The target is a DUF4352 domain-containing protein from Mycobacteriaceae.

Target sequence: MRDGKFEFQVLGVERSATKPGIFSPDQAKGEFFIVKLRVTNIGDEARTFFASNQKLMIDGNKYEASNSLGDDSFMEEINPGLGIEAEAVFDIPPGAVPDELVCHDSAFSGGAHLAL

Starting nanobody, numbered sequentially rather than by an antibody scheme: EVQLVESGGGLVQPGGSLRLSCVGSGRTISTSSMGWYRQAPGQEPEFLARIFRSGSTFYADSVKGRFTISRDLAKSTVYLQMDYLKPEDTAVYYCNAYLFGRFEYAWGQGTQVTVSS

Here is the predicted structure of the unmutated complex.
Amino acid sequence: MRDGKFEFQVLGVERSATKPGIFSPDQAKGEFFIVKLRVTNIGDEARTFFASNQKLMIDGNKYEASNSLGDDSFMEEINPGLGIEAEAVFDIPPGAVPDELVCHDSAFSGGAHLAL
Amino acid sequence: EVQLVESGGGLVQPGGSLRLSCVGSGRTISTSSMGWYRQAPGQEPEFLARIFRSGSTFYADSVKGRFTISRDLAKSTVYLQMDYLKPEDTAVYYCNAYLFGRFEYAWGQGTQVTVSS
């Protein structure tokens, strides 16, 4: 699925009570839902991927990514024709079943809709 | 096993400079984002700077313009250059790596920096 200068592919999903934190794991308020992605720069110049641009949809509710600052997916520059594996981390109600991920190459793009 | 070892701390006068090093095992430096944090006694830990896999950098506002993160992939080392040091910079400084795929950080043991006249 494509949005702007990025192509997105869902590689898998995971759930966790914790995420990496300073000296000890941070606890979710609900539970962390982790979407694993391949992100490819299909444009002709380097472009930065931000996890914070990615949204998770659950029953009409929108959740923003809450990646840790140290996560490689928080901010990553991708050269043309290359890709990375990334993680988008969302704090959601325990046991909730997400419907889709809306992937963006910027805060202002229309988004690529990926069924989960 | 991922191991990170900080060095280069010590006693320095106010206004001085210091360069910290963090040596990483294996391919850690080239395959992980790397960061610097500090903790003074009785205080919460503070993020300082991060260098991502691409080489892009990010700094806390409190140190922007005075501290510079860099790396030498051939030496498996990440650096923190600290300029215009102040007594408030006195702390234990830690490097870390984000271990992609394991969803966790690896941490070094820390190196003491003391800024005092």

All structures and binding effects described here are computed, not measured.

The first candidate, F58Y+Y105R, ranks far lower than the starting design. Originally, the binder's Phe58 rests on target Leu69, while its Tyr105 lies against target Pro20, Gly21 and Gly70 and hydrogen-bonds to the Gly70 backbone. The candidate has no reliable modelled position on the target, so contacts cannot explain the loss. The start remains the working design.

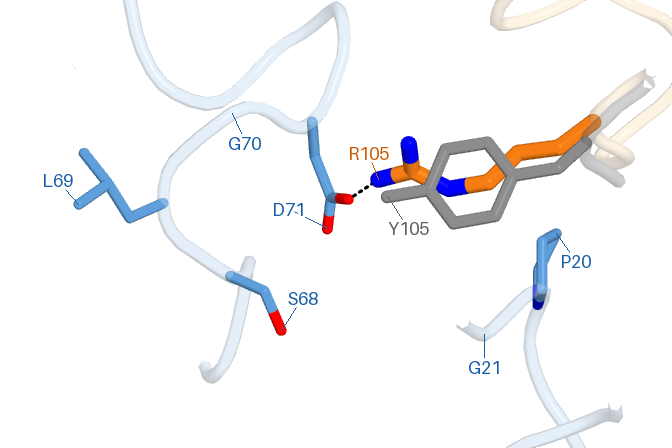
Y105R near target Pro20, Gly21, Gly70 and Asp71, with the old side chain gray, the new one orange and target residues blue. Dashes in these pictures mark polar contacts in a single prediction; a bond that most other predictions lack is treated as absent in the text.

R50Q+F52Y is predicted to bind more tightly and becomes the working design. In CDR2, Gln50 gives up the hydrogen bond that arginine made to the target's Gly70 backbone. Tyr52 keeps phenylalanine's packing against target Phe74 and Met75 and adds a hydrogen bond to the Leu69 backbone. A hydroxyl on an already well-seated ring is a plausible source of the gain, although neither substitution is tested alone.

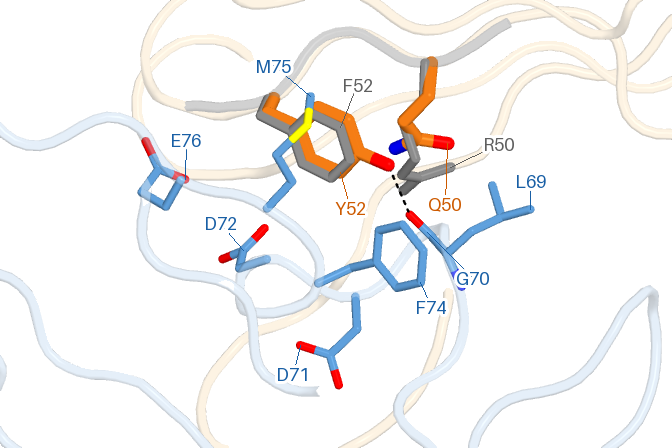
F52Y and R50Q beside target Leu69, Gly70, Phe74 and Met75.

S33G+Y98H brings a predicted loss and is set aside. Without a side chain, binder position 33 holds target Asp72 only through its backbone. His98 gains a hydrogen bond to the Asp72 backbone, but lacks tyrosine's contact with target Pro20 and its hydrogen bond to Glu87. The smaller ring probably cannot span this part of the site.

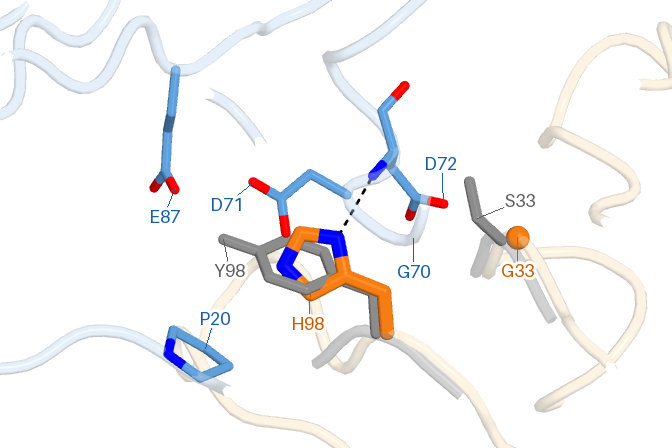
Y98H and S33G with target Pro20, Asp71, Asp72 and Glu87.

With T31E+Y52D, the candidate ranks far lower. The binder's Thr31 only grazed target Asp72, and glutamate finds no lasting partner. Asp52 abandons the ring's contacts with target Leu69, Phe74 and Met75 for Glu76 and the Glu77 backbone, while the binder's Ser33 loses its hydrogen bonds to Asp72. Removing the ring and adding negative charge near an acidic surface may both be costly.

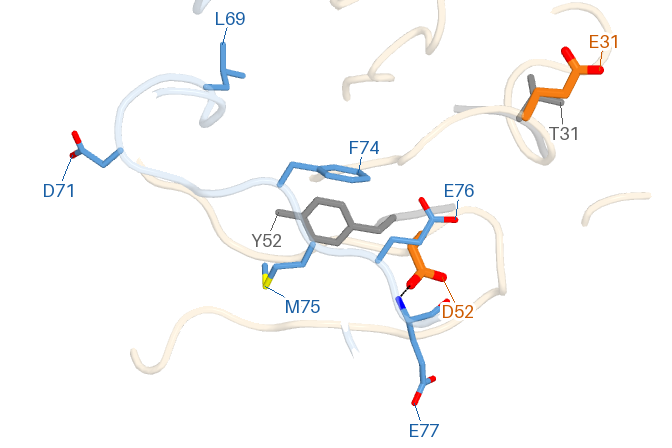
Y52D and T31E with target Leu69, Phe74, Met75, Glu76 and Glu77.

A large predicted loss follows R53Y+S54A. In the working design, Arg53 forms salt bridges with target Asp72 and Glu76 and a hydrogen bond to the Glu85 backbone, and Ser54 touches Glu76 and Glu77. No dependable pose emerges for the candidate. The missing positive charge is a reasonable suspect, but there are no new contacts to judge by.

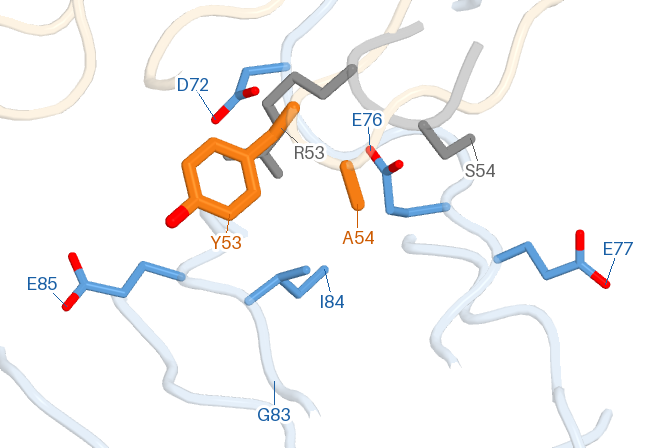
R53Y and S54A near target Asp72, Glu76, Glu77 and Glu85.

Y52M+S54T is predicted to bind much more weakly. Met52 rests on target Glu76 and reproduces none of tyrosine's contacts with Leu69, Phe74 and Met75. Thr54 still hydrogen-bonds to Glu76, but the binder's Ser33 and Arg53 loosen their hold on target Asp72. A flexible hydrophobic chain appears to be a poor substitute for the ring at 52.

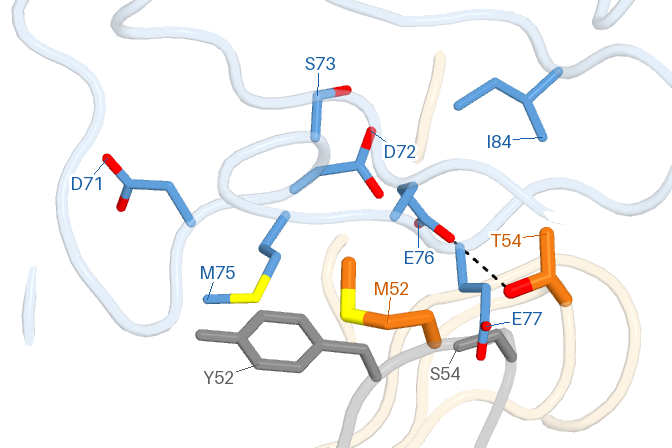
Y52M and S54T with target Asp72, Met75, Glu76 and Glu77.

S54Y+Y105R yields a predicted gain and is carried forward. Tyr54 retains serine's backbone hydrogen bond to target Glu76, packs against Glu76 and Ile84, and hydrogen-bonds to the Glu85 backbone. In CDR3, Arg105 forms a salt bridge with target Asp71 and hydrogen-bonds to the backbone at Pro20, Gly21 and Gly70, where tyrosine bonded only to Gly70. Its long, charged side chain suits a carboxylate beside exposed carbonyls. Either substitution may contribute, and the first candidate's loss now seems attributable to F58Y or to the different surrounding sequence.

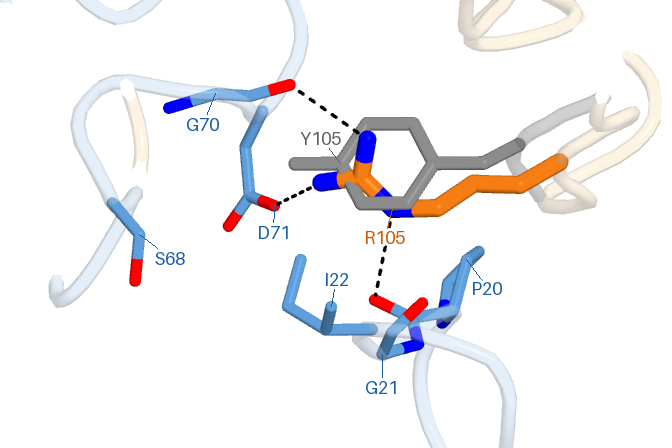
Y105R beside target Pro20, Gly21, Gly70 and Asp71.

Y54W+F103W ranks far lower than this new working design. Trp54 preserves the packing on target Glu76 and Ile84 but loses the hydrogen bond to the Glu85 backbone. Trp103 leaves target Val89 and gains hydrogen bonds to Ser16 and the Thr18 backbone, while the binder's Phe100 loses contact with target Glu85 and Ala86. The larger rings make new contacts, but apparently not enough to offset those lost.

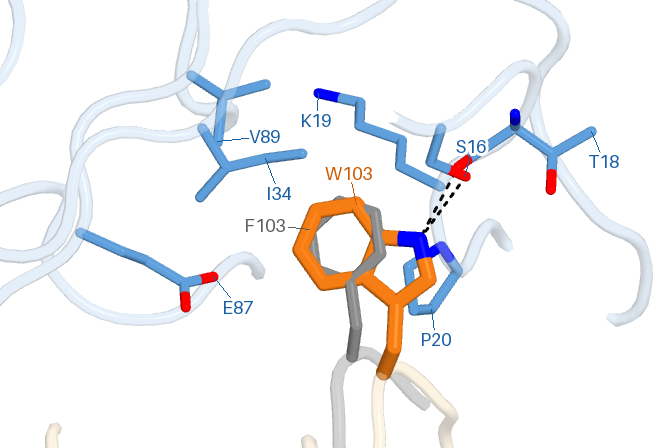
F103W among target Ser16, Thr18, Lys19, Pro20, Ile34 and Val89.

Y52L+Y54L is predicted to bind more weakly. The leucines still pack, Leu52 on target Met75 and Glu76 and Leu54 on Ile78 and Ile84. However, the tyrosines' hydrogen bonds to Leu69, Glu76 and Glu85 disappear, as does the contact with Phe74. Hydrophobic bulk seems to do only part of their job.

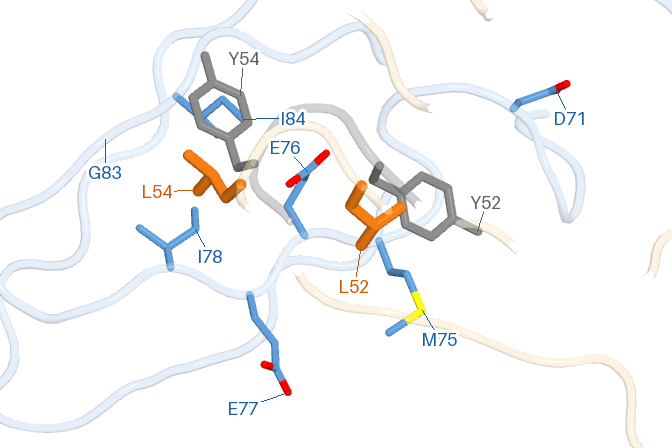
Y54L and Y52L with target Met75, Glu76, Ile78 and Ile84.

For S56Y+F100I, the result is a predicted loss. Tyr56 lies across target Met75, Glu76 and Glu77 but forfeits serine's hydrogen bonds to Glu76 and the Glu77 backbone. Ile100 keeps target Asp72 and Glu87 but misses Glu85 and Ala86, which phenylalanine covered. Either the lost polar contacts or the reduced coverage could be responsible.

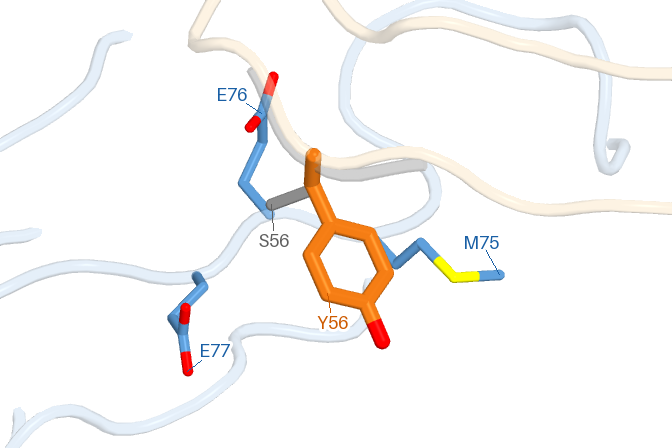
S56Y beside target Met75, Glu76 and Glu77.

T57S+F103W ranks about level with the working design, which is retained. Binder position 57 only brushes target Met75 with either residue. Trp103 again trades target Val89 for hydrogen bonds to Ser16 and Thr18, and the binder's Phe100 again loses Glu85 and Ala86. Because the same exchange carries no evident cost here, Y54W is the likelier cause of the large loss from Y54W+F103W.

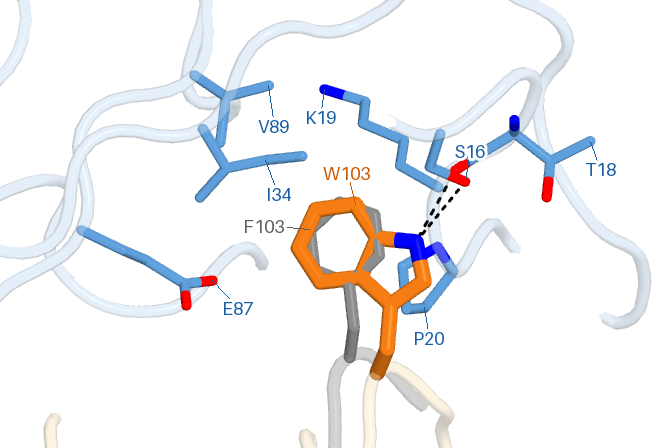
F103W with target Ser16, Thr18, Pro20, Ile34, Glu87 and Val89.

T57L+G101R is predicted to bind more tightly and becomes the working design. Leu57, like threonine, scarcely meets target Met75, and Arg101 makes no persistent contact where glycine grazed target Lys36. The binder's Arg105 gains packing on target Gly21 but loses its hydrogen bond to Pro20. These contacts do not explain the gain, though added positive charge may complement the acidic target from a distance.

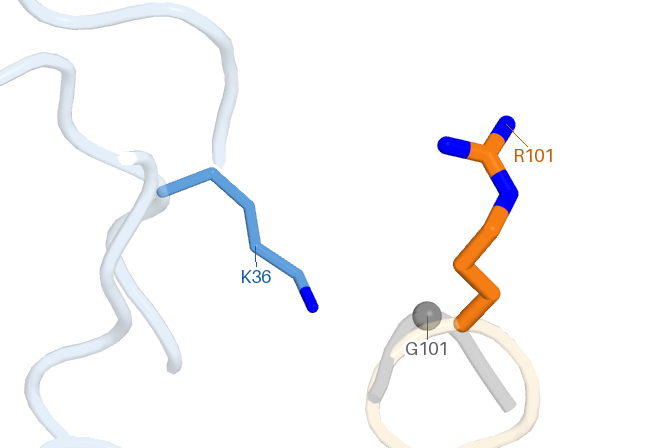
G101R near target Lys36.

Y98V+R105T produces a large predicted loss. Val98 touches only target Asp72, surrendering Pro20, Asp71 and the hydrogen bond to Glu87. Thr105 keeps target Pro20 but loses the Asp71 salt bridge and the hydrogen bonds to the Gly21 and Gly70 backbone. Both branched side chains are probably too short to link these separate stretches of the target.

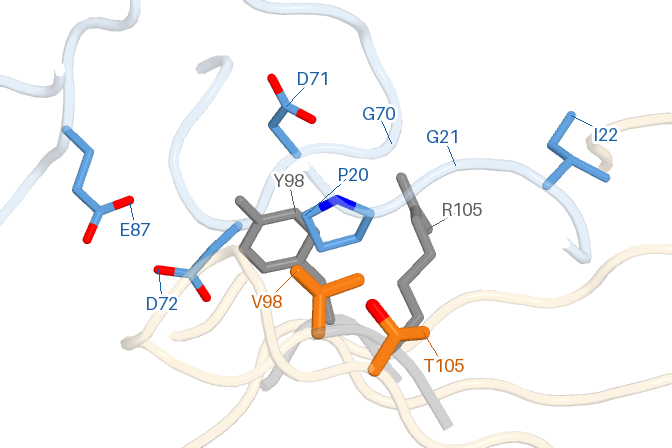
Y98V and R105T with target Pro20, Gly21, Gly70, Asp71, Asp72 and Glu87.

The candidate carrying R53T+G55D ranks far lower. Thr53 can hydrogen-bond to target Asp72, but replaces neither arginine's salt bridge there nor its bond to the Glu85 backbone. Asp55, like glycine, makes only marginal contact with target Glu76. Both substitutions make CDR2 more negative, which probably disfavors its approach to these carboxylates.

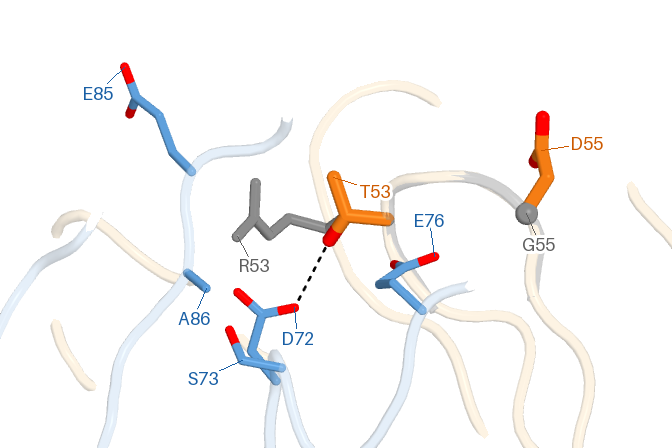
R53T and G55D with target Asp72, Glu76 and Glu85.

Y52S+Y98R is predicted to bind far more weakly. Ser52 hydrogen-bonds to target Glu76 but loses Leu69, Phe74 and Met75, and the binder's Arg53 and Tyr54 lose their backbone hydrogen bonds to Glu76. Arg98 forms a salt bridge with target Glu87 while losing contact with Asp71. The new charge pair does not rescue the candidate, perhaps because the ring at 52 also helps position CDR2.

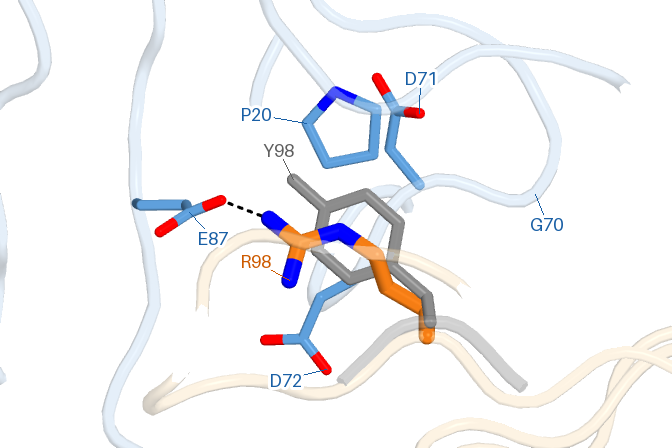
Y98R with target Pro20, Asp71, Asp72 and Glu87.

S33D+F58L gives a large predicted loss. Asp33 loses serine's hydrogen bond and packing with target Asp72, as might be expected of neighboring carboxylates. Leu58 keeps phenylalanine's partners, target Leu69 and Met75, although the binder's Tyr52 loses its hydrogen bond to Leu69. Repulsion at 33 is the more evident explanation, but a cost from Leu58 cannot be excluded.

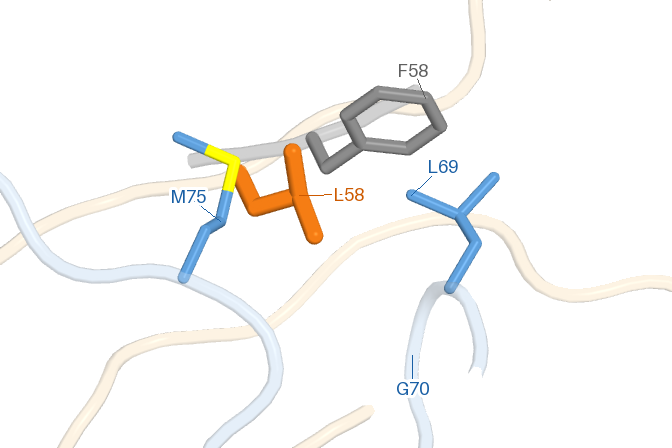
F58L beside target Leu69, Gly70 and Met75.

The best design overall therefore carries R50Q+F52Y+S54Y+T57L+G101R+Y105R. It ranks far higher than the start, and its interface is modelled with confidence.

Final sequence: EVQLVESGGGLVQPGGSLRLSCVGSGRTISTSSMGWYRQAPGQEPEFLAQIYRYGSLFYADSVKGRFTISRDLAKSTVYLQMDYLKPEDTAVYYCNAYLFRRFERAWGQGTQVTVSS

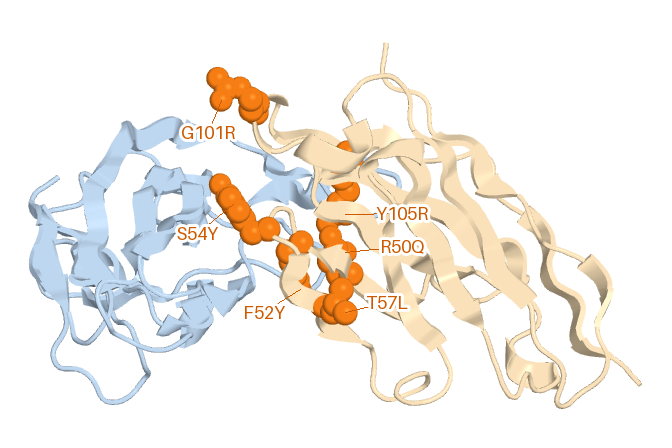
The final complex, with the target pale blue, the binder pale orange and side chains that differ from the start as orange spheres.

Against this target, the predictions favor aromatic packing combined with hydrogen bonds and well-placed positive charge. Much of the interface centers on the target's Leu69 to Glu77 stretch. Binder Arg53 pairs with target Asp72 and Arg105 with Asp71, and both also bond to the target backbone. Tyrosine is preferred at binder positions 52, 54 and 98, where it packs while hydrogen-bonding to target Leu69, Glu85 and Glu87, respectively. Small hydroxyl-bearing serines suit 33 and 56, facing target Asp72 and Glu76.

Hydrophobic contacts surround this polar core. The binder's Phe47 and Phe58 cover target Leu69, Phe100 lies along Glu85 to Glu87, and Phe103 meets Pro20 and Ile34, with tryptophan apparently tolerated at 103. Framework Tyr37, Pro45, Tyr94 and Trp107 meet target Ile22 and Phe23, but are never varied. Gln50, Leu57 and Arg101 belong to the preferred design without a clear explanation from their contacts.

The predictions disfavor acidic substitutions in CDR1 and CDR2, removal of the ring at 52, replacement of Tyr98 or Arg53, a short side chain at 105, and probably tryptophan at 54. Because every candidate combines substitutions, these preferences for individual positions remain inferences.